This site asks a binder to grip a surface with little grease on it. Small polar side chains and exposed backbone line two helices and the loops beside them, a few hydrophobic atoms sit between, and acidic and basic residues lie close together. A binder has to fit closely, satisfy the polar groups, and place any charge with care. The target is a GIY-YIG domain-containing protein from Candidatus Nitrosotenuis uzonensis, and the binder is a nanobody. All the structures and effects described here are computed, with each modelled complex judged at its binding interface; none is measured.

Target sequence: MSTELAWSDWLDFSQEQISMVPESSGVYMMHAAMKILYIGGSSNIKGSVSELASKECTCNAKRFKYAKTADYKQEAGRLIQEYKQKHGGSMPICM

Starting nanobody: EVQLVESGGGLVQAGGSLRLSCVASGIDIGNYASAWYRQPPGNERDWVATIFWTITNYADSVKGRFTVSRDNAKNTLYLQMNSLEPEDTATYYCWDNREDIWGQGTLVTVSS

The two are predicted to dock like this:
Amino acid sequence: MSTELAWSDWLDFSQEQISMVPESSGVYMMHAAMKILYIGGSSNIKGSVSELASKECTCNAKRFKYAKTADYKQEAGRLIQEYKQKHGGSMPICM
Amino acid sequence: EVQLVESGGGLVQAGGSLRLSCVASGIDIGNYASAWYRQPPGNERDWVATIFWTITNYADSVKGRFTVSRDNAKNTLYLQMNSLEPEDTATYYCWDNREDIWGQGTLVTVSS
């Protein structure tokens, strides 16, 4: 059974675009140079992405996208496992 | 043309203070993450502090002693360094996310 996430477009990792992100629950991921740096989920997407923009590793992201979902813990876990399967068990570099 | 120019480095005694400045041109640093890094002699470049909008984060080694701030009207990033220790000796670099660019660096030497 597929649970389709309604992903946003890849957005610029800027204050301007992050300010438009909803405060609702959901999942997100961010990348630089076509490499996924972080995959996460939280009860407040905007707050989490804003904080990550100021953190050591994730501040290097160029783009991010998000999807609203009430099931953010389960969806984030699924996305992380999918990443690991494609990358020999490795986590994204900022995790 | 995009440039970051650091200044304010110098020689200071342990326990002293310095304020570094980074003047940006060609980009608006207020819209992206900006950071300070440092490279101790003979070592790799280490992260020091990041500011995004109003949110700041610091390396554990400098937390409580260093403060990053930004004056958007002057397009300038600051690093206030207090209670300096000899291990803070390094070339300090300004960085901005928008263009993934670095300044030329400013040398800070802390003597015991």
């Amino acid at each position: 059974m597929s649970t389709e996430l309604a992903w946003s477009d890849w957005l610029d990792f800027s204050q301007e675009q992050i300010s438009m992100v909803p405060e609702s629950s959901g999942v997100y991921m961010m990348h630089a140079a076509m490499k996924i740096l972080y995959i996460g989920g939280s009860s407040n997407i905007k707050g989490s992405v804003s904080e990550l923009a100021s953190k050591e590793c994730t501040c290097n992201a160029k783009r991010f996208k998000y999807a609203k979902t009430a099931d953010y813990k389960q969806e984030a876990g699924r996305l992380i496992q999918e990443y690991k399967q494609k990358h020999g068990g490795s986590m994204p570099i900022c995790m | 043309e995009v440039q970051l120019v650091e200044s304010g480095g110098g020689l200071v005694q342990a326990g002293g203070s310095l304020r570094l400045s980074c003047v940006a041109s060609g980009i608006d640093i207020g819209n992206y993450a900006s950071a300070w890094y440092r490279q101790p002699p003979g070592n790799e470049r280490d992260w020091v502090a990041t500011i995004f909008w109003t949110i700041t984060n610091y390396a554990d080694s400098v937390k409580g002693r260093f403060t990053v701030s930004r004056d958007n009207a002057k397009n300038t990033l600051y690093l206030q360094m207090n209670s300096l220790e000899p291990e803070d000796t390094a070339t300090y670099y300004c960085w901005d996310n928008r263009e993934d660019i670095w300044g030329q660096g400013t040398l800070v030497t802390v003597s015991s």

In the starting model, the binder's CDR1 works along target residues 12 to 16. N31 hydrogen-bonds to the backbone of Q15 and E16 through its side chain, and pairs backbone to backbone with Q15. Y32 hydrogen-bonds to D12 and lies against F13 and S14. In CDR2, F52 fills the space between the helices, touching S14, Q15, I18, S50, A53 and S54. W53 covers Q15, T50 meets S54 and C59, I55 meets S50, E51 and S54, and N57 hydrogen-bonds to E51 and S54. In CDR3, W95 rests on C59 and N60. The N97 side chain hydrogen-bonds to the backbone of C59 and A61, while its own backbone bonds to K62. Framework residue W47 touches E56.

The first mutant joins two CDR2 changes, T50L and I55Y. It comes out ahead in the prediction and becomes the running best. L50 keeps S54 and C59 and adds K55 and E56; Y55 keeps S50 and E51 but gives up S54. W53 also picks up S50, while N57 loses its bond to E51 and W95 loses N60. A likely reason is that the larger side chains cover more of the surface, though the pair can't be separated.

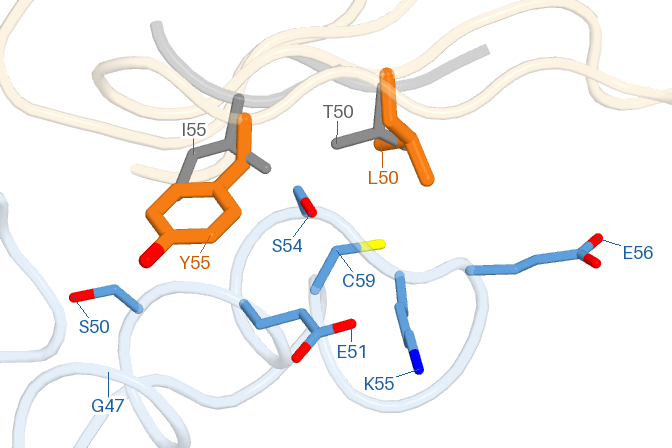
T50L and I55Y beside target residues S50, E51, S54, K55, E56 and C59, with old side chains gray, new ones orange and the target's residues blue. Here and below, any dashes link polar atoms that lie close in one sampled model; the description keeps to bonds found in a majority of the models.

The next mutant pairs A33S in CDR1 with L50T. It is predicted to impair binding severely, so the running best stays. A33 is only at the margin of A53 and C59, while L50 touches S54, K55, E56 and C59. The model no longer places this mutant reliably, so its new contacts can't be read. Both changes make the surface more polar, which may weaken the fit, but either could be responsible.

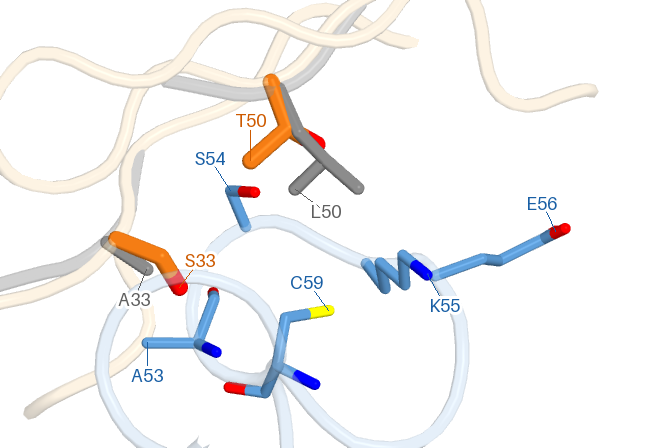
A33S and L50T laid onto the earlier design's pose, near target residues A53, S54, K55, E56 and C59.

Y32V and N97L come together next, and the mutant falls far behind in the prediction; the running best is unchanged. Y32 had bonded to D12 and N97 to the backbone of C59 and A61. Valine and leucine have no polar side-chain group to replace those bonds, which probably explains much of the loss. The complex has no dependable placement, and the two effects stay entangled.

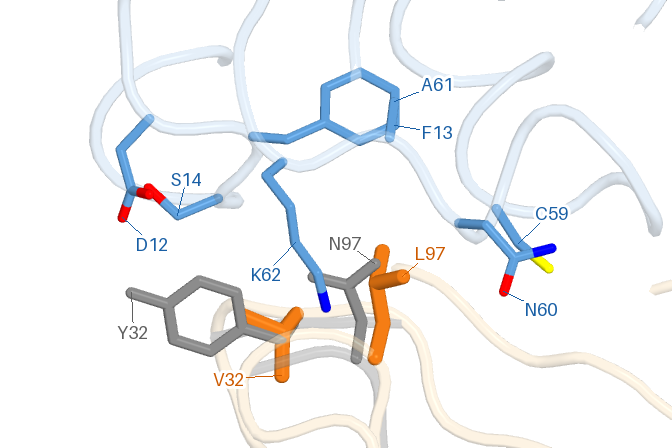
Y32V and N97L laid onto the earlier design's pose, near target residues D12, F13, S14, C59, A61 and K62.

L50R with F52L is predicted to be highly damaging, and it is set aside. F52 is the broad contact between the helices, and leucine offers less surface and no aromatic ring. Arginine at 50 brings a positive charge to a spot that includes K55, though E56 is there too. Smaller size at 52 is a plausible cause, but the pair doesn't isolate it, and the predicted pose is too uncertain to show what remains.

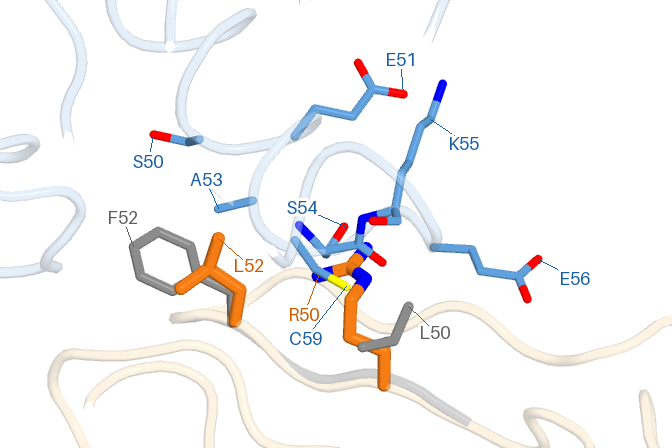
L50R and F52L laid onto the earlier design's pose, near target residues S50, A53, S54, K55, E56 and C59.

Now position 50 receives an aromatic ring, L50F, alongside R98H in CDR3. The mutant is predicted to diminish binding sharply, and the running best holds. L50 sits against S54, K55, E56 and C59, so the bulkier phenylalanine may crowd that spot. R98 only grazes K62 beforehand, which makes it a less obvious culprit without clearing it. No trustworthy pose emerges.

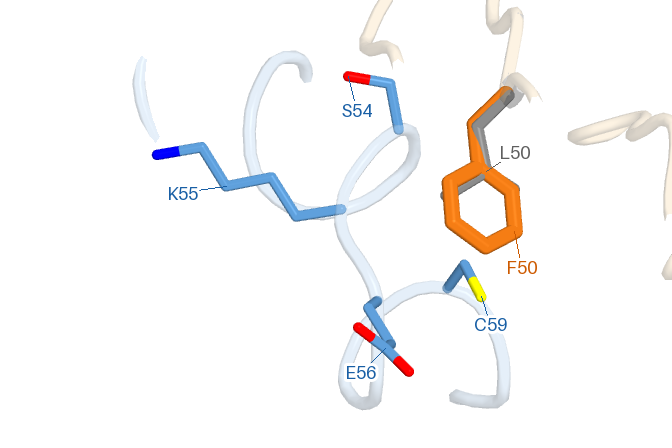
L50F near target residues S54, K55, E56 and C59.

Y55W and N97T form the next mutant, which lands far behind the running best. Y55 had touched S50 and E51, and N97 had held the backbone of C59 and A61. Threonine is still polar but is shorter than asparagine and lacks its amide, so it may not replace those bonds. Tryptophan's extra bulk could also contribute; with the placement unclear, the model can't say which matters.

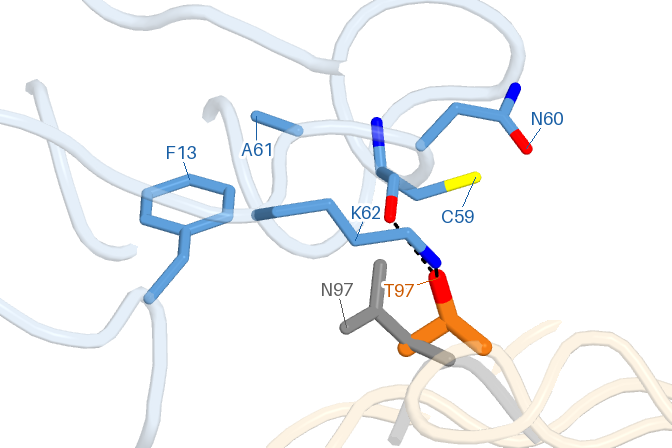
N97T near target residues F13, C59, N60, A61 and K62.

Y55R with D100N comes out behind in the prediction, by a plain rather than a large margin, and isn't carried forward. Here the mutant still docks clearly. R55 keeps S50 and E51 and even gains S54, but F52 and W53 both lose S50. N100 stays at the edge of K62, as D100 did, without the negative charge that could favor a lysine. The lost neighboring contacts may outweigh the gain at 55, though D100N may share the blame.

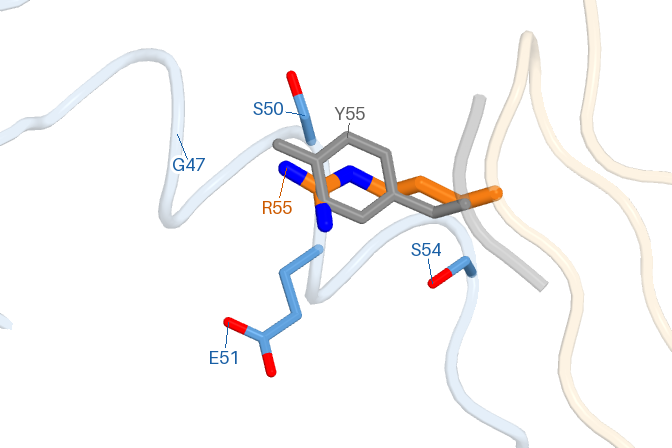
Y55R near target residues G47, S50, E51 and S54.

L50H and W53N, both in CDR2, are predicted to be severely damaging, and the running best remains in place. W53 lies across Q15 and S50, and asparagine is much too small to cover the same area. Histidine also replaces a greasy side chain with a polar one at 50. Lost aromatic surface is a reasonable suspicion, but the interface isn't predicted firmly enough to divide the harm.

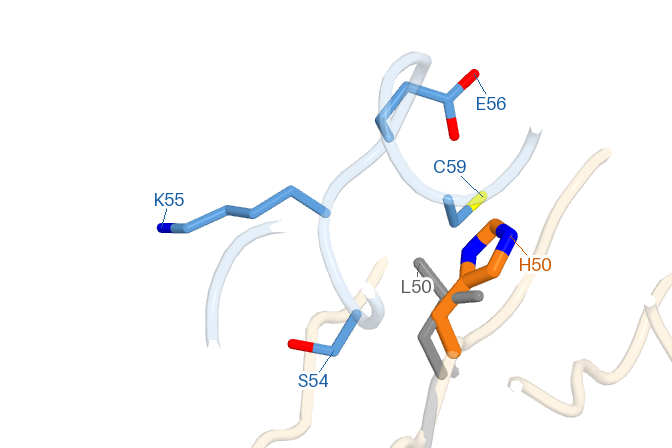
L50H near target residues S54, K55, E56 and C59.

N31D is tried with D100G, and the mutant is predicted to impair binding badly. The running best stays. N31's side chain had bonded to the backbone of Q15 and E16. Aspartate is similar in size but adds a negative charge close to E16, where repulsion is likely. D100G also removes an acid from near K62, so the change at 31 isn't proven to be the sole cause, and the modelled pose is unreliable.

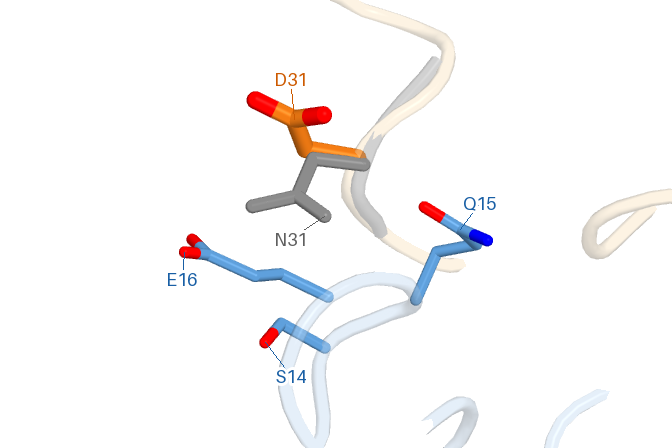
N31D near target residues S14, Q15 and E16.

Two neighboring aromatics change together in F52W and W53Y. The mutant drops far behind in the prediction and is not kept. F52 already touches six target residues, so a larger tryptophan may not fit between the helices. Tyrosine at 53 remains aromatic but gives less surface over Q15 and S50. Aromatic character alone evidently doesn't preserve this pair, although the model can't settle on where the mutant sits.

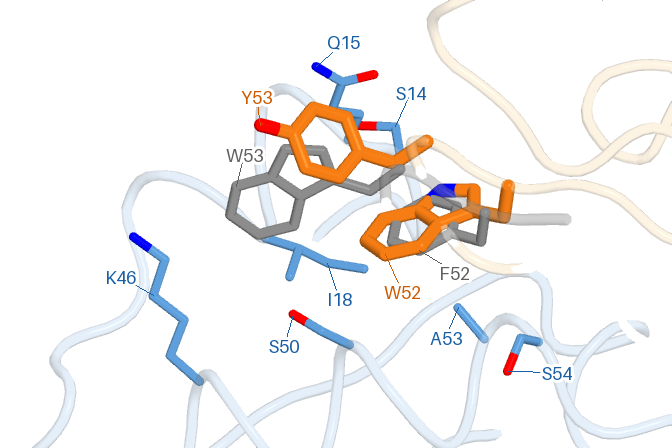
F52W and W53Y near target residues S14, Q15, I18, S50, A53 and S54.

Y32P and N97D are predicted to diminish binding greatly, leaving the running best as it was. Proline can't supply the tyrosine's hydrogen bond to D12 or its aromatic surface against F13 and S14. Aspartate at 97 loses the amide, though its charge might have been expected to suit nearby K62. The missing tyrosine is one likely cause; with no secure pose, the share due to N97D is unknown.

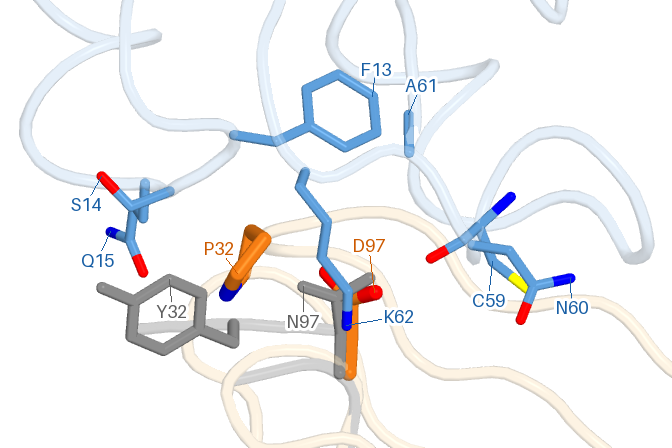
Y32P and N97D laid onto the earlier design's pose, near target residues F13, S14, C59, A61 and K62.

L50T now appears with E99D in CDR3. This mutant is predicted to boost binding and becomes the running best, with threonine back at 50 and tyrosine kept at 55. T50 gives up K55 and E56 but holds S54 and C59, while D99 comes to the margin of K62. An acid near a lysine is favorable in principle, but these slim contact changes don't really explain the gain. L50T was also present in the mutant with A33S, so the earlier harm now points more toward A33S, unless the partner changes alter the effect.

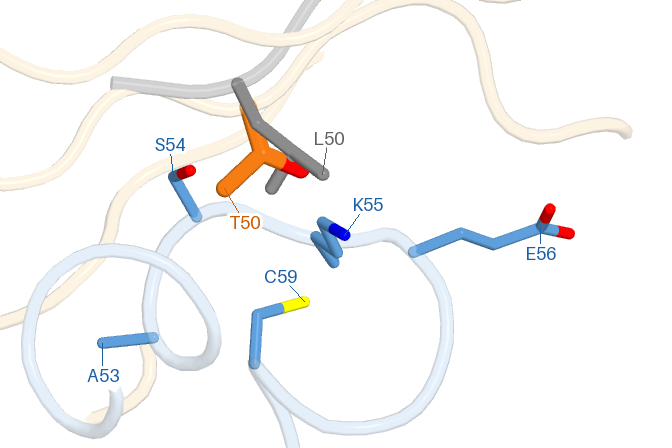
L50T near target residues A53, S54, K55, E56 and C59.

Y32L and Y55L replace two tyrosines with leucine, and the mutant comes out far behind. The running best is retained. The pose can be read here: L32 keeps S14 but loses D12 and F13, L55 keeps S50 but loses E51, and F52 no longer reaches S50. Leucine can't make tyrosine's hydrogen bond to D12, a likely part of the loss, but both positions give up contact.

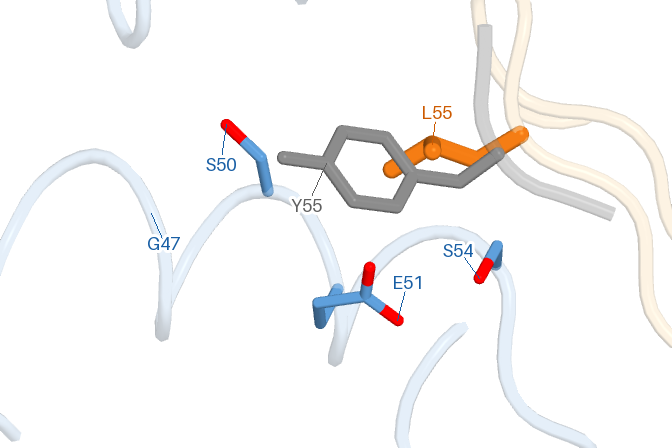
Y55L near target residues G47, S50, E51 and S54.

N31R with N97W is predicted to be extremely damaging and goes no further. Both asparagines had used their side chains to bond to target backbone, N31 at Q15 and E16 and N97 at C59 and A61. Each replacement is much larger, so crowding at these close contacts is the simplest explanation. Which one does more harm is hidden, since neither new side chain can be placed with confidence.

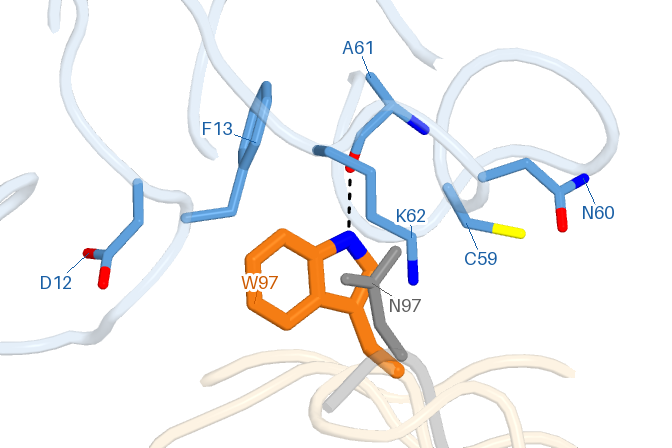
N97W near target residues C59, N60, A61 and K62.

F52N and N57W give a mutant that is predicted to impair binding severely, and the running best stands. Asparagine is small and polar where F52 had filled a broad, partly greasy space. N57 had bonded to S54 through both its side chain and its backbone, and tryptophan lacks the amide for that. Either loss could account for the result, and the computed complex is too uncertain to choose.

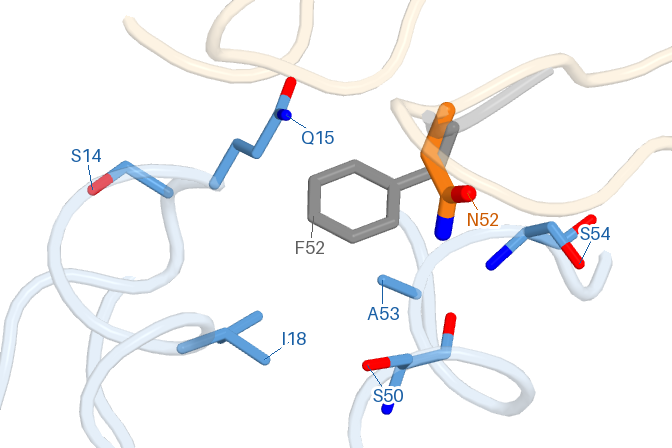
F52N laid onto the earlier design's pose, near target residues S14, Q15, I18, S50, A53 and S54.

N57W returns with a different partner, T56S, and the mutant again trails the running best by a wide margin. T56 only skirts S54, and serine is a modest trim of threonine. The loss of the N57 amide and the added bulk of tryptophan are therefore the likelier trouble, though the pair alone doesn't prove it and the pose isn't dependable.

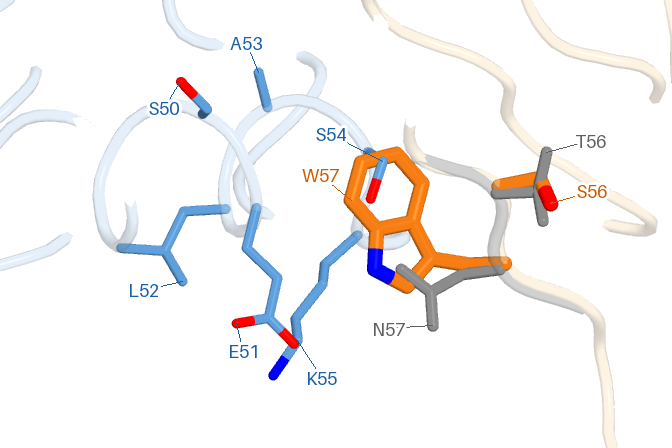
T56S and N57W laid onto the earlier design's pose, near target residues S50, E51, A53, S54 and K55.

F52L and D100E are predicted to be strongly damaging, so nothing changes in the running best. In that design D100 forms a salt bridge with K62. Glutamate keeps the charge but is longer, so it may not sit as well. At 52, leucine again brings less surface than phenylalanine, a plausible source of harm, but no reliable placement separates the two.

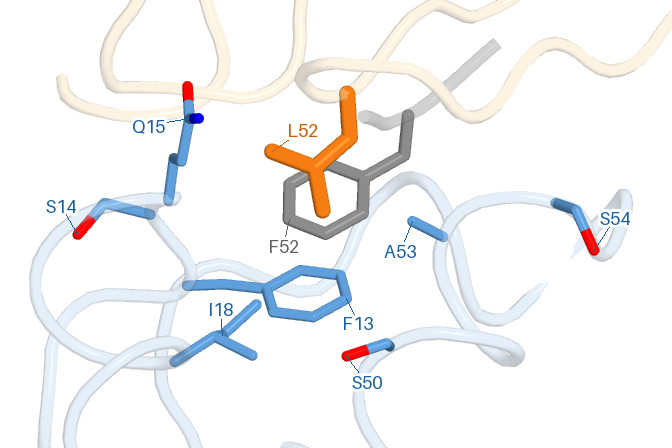
F52L near target residues F13, S14, Q15, I18, S50, A53 and S54.

T56S comes back with R98K, and this mutant is predicted to improve binding; it becomes the running best. S56 remains at the margin of S54, and K98 comes just within reach of K62. Two positive charges offer no obvious attraction, so the contacts don't explain the gain. The result does show T56S being tolerated in this company, which strengthens the suspicion against N57W in the mutant that combined them.

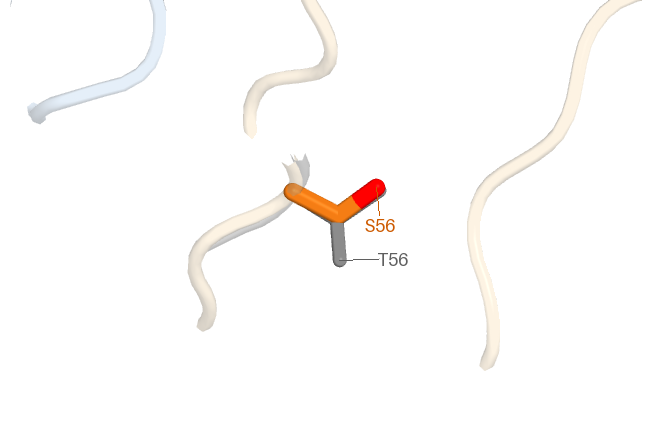
T56S, with no target residue close enough to be drawn.

That last mutant is the overall best, predicted to bind far better than the starting nanobody. It differs from the start by I55Y, T56S, R98K and E99D; position 50 has returned to threonine.

Final nanobody: EVQLVESGGGLVQAGGSLRLSCVASGIDIGNYASAWYRQPPGNERDWVATIFWTYSNYADSVKGRFTVSRDNAKNTLYLQMNSLEPEDTATYYCWDNKDDIWGQGTLVTVSS

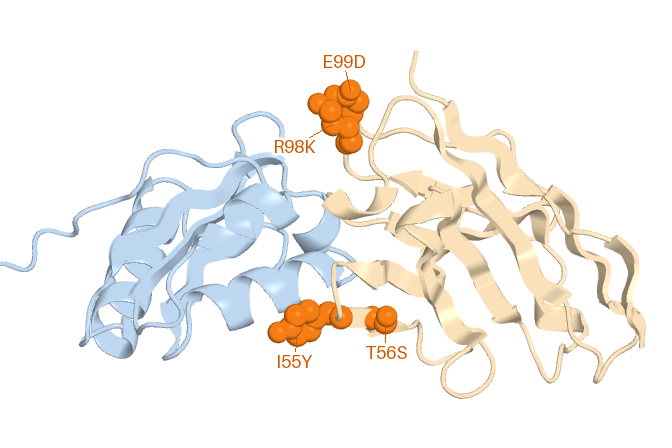
The whole final complex, with the target pale blue, the binder pale orange and the side chains that differ from the start shown as orange spheres.

For this target, the predictions favor a binder that keeps its polar anchors and its aromatic core. N31 and N97 suit the exposed backbone at Q15 and E16 and at C59 and A61; every mutant that replaces either one falls far behind, though always with a second change. Y32 appears to need both its ring and its hydrogen bond to D12, since valine, proline and leucine all appear in heavily damaged mutants. F52 looks best as phenylalanine: leucine, tryptophan and asparagine all accompany large losses. W53 seems to want its full aromatic surface over Q15 and S50, on thinner evidence. N57 should probably keep its amide for S54.

Position 50 accepts threonine or leucine in successful combinations, while arginine, phenylalanine and histidine appear only in poor ones. Tyrosine is the favored choice at 55, facing S50 and E51. Near K62, D100 is best left alone, while E99D and R98K are acceptable in the pairs tried. The predictions advise against bulk at the asparagine anchors, added negative charge beside E16, and shrinking the aromatics. Because the changes came in pairs, these are strong leads rather than isolated effects.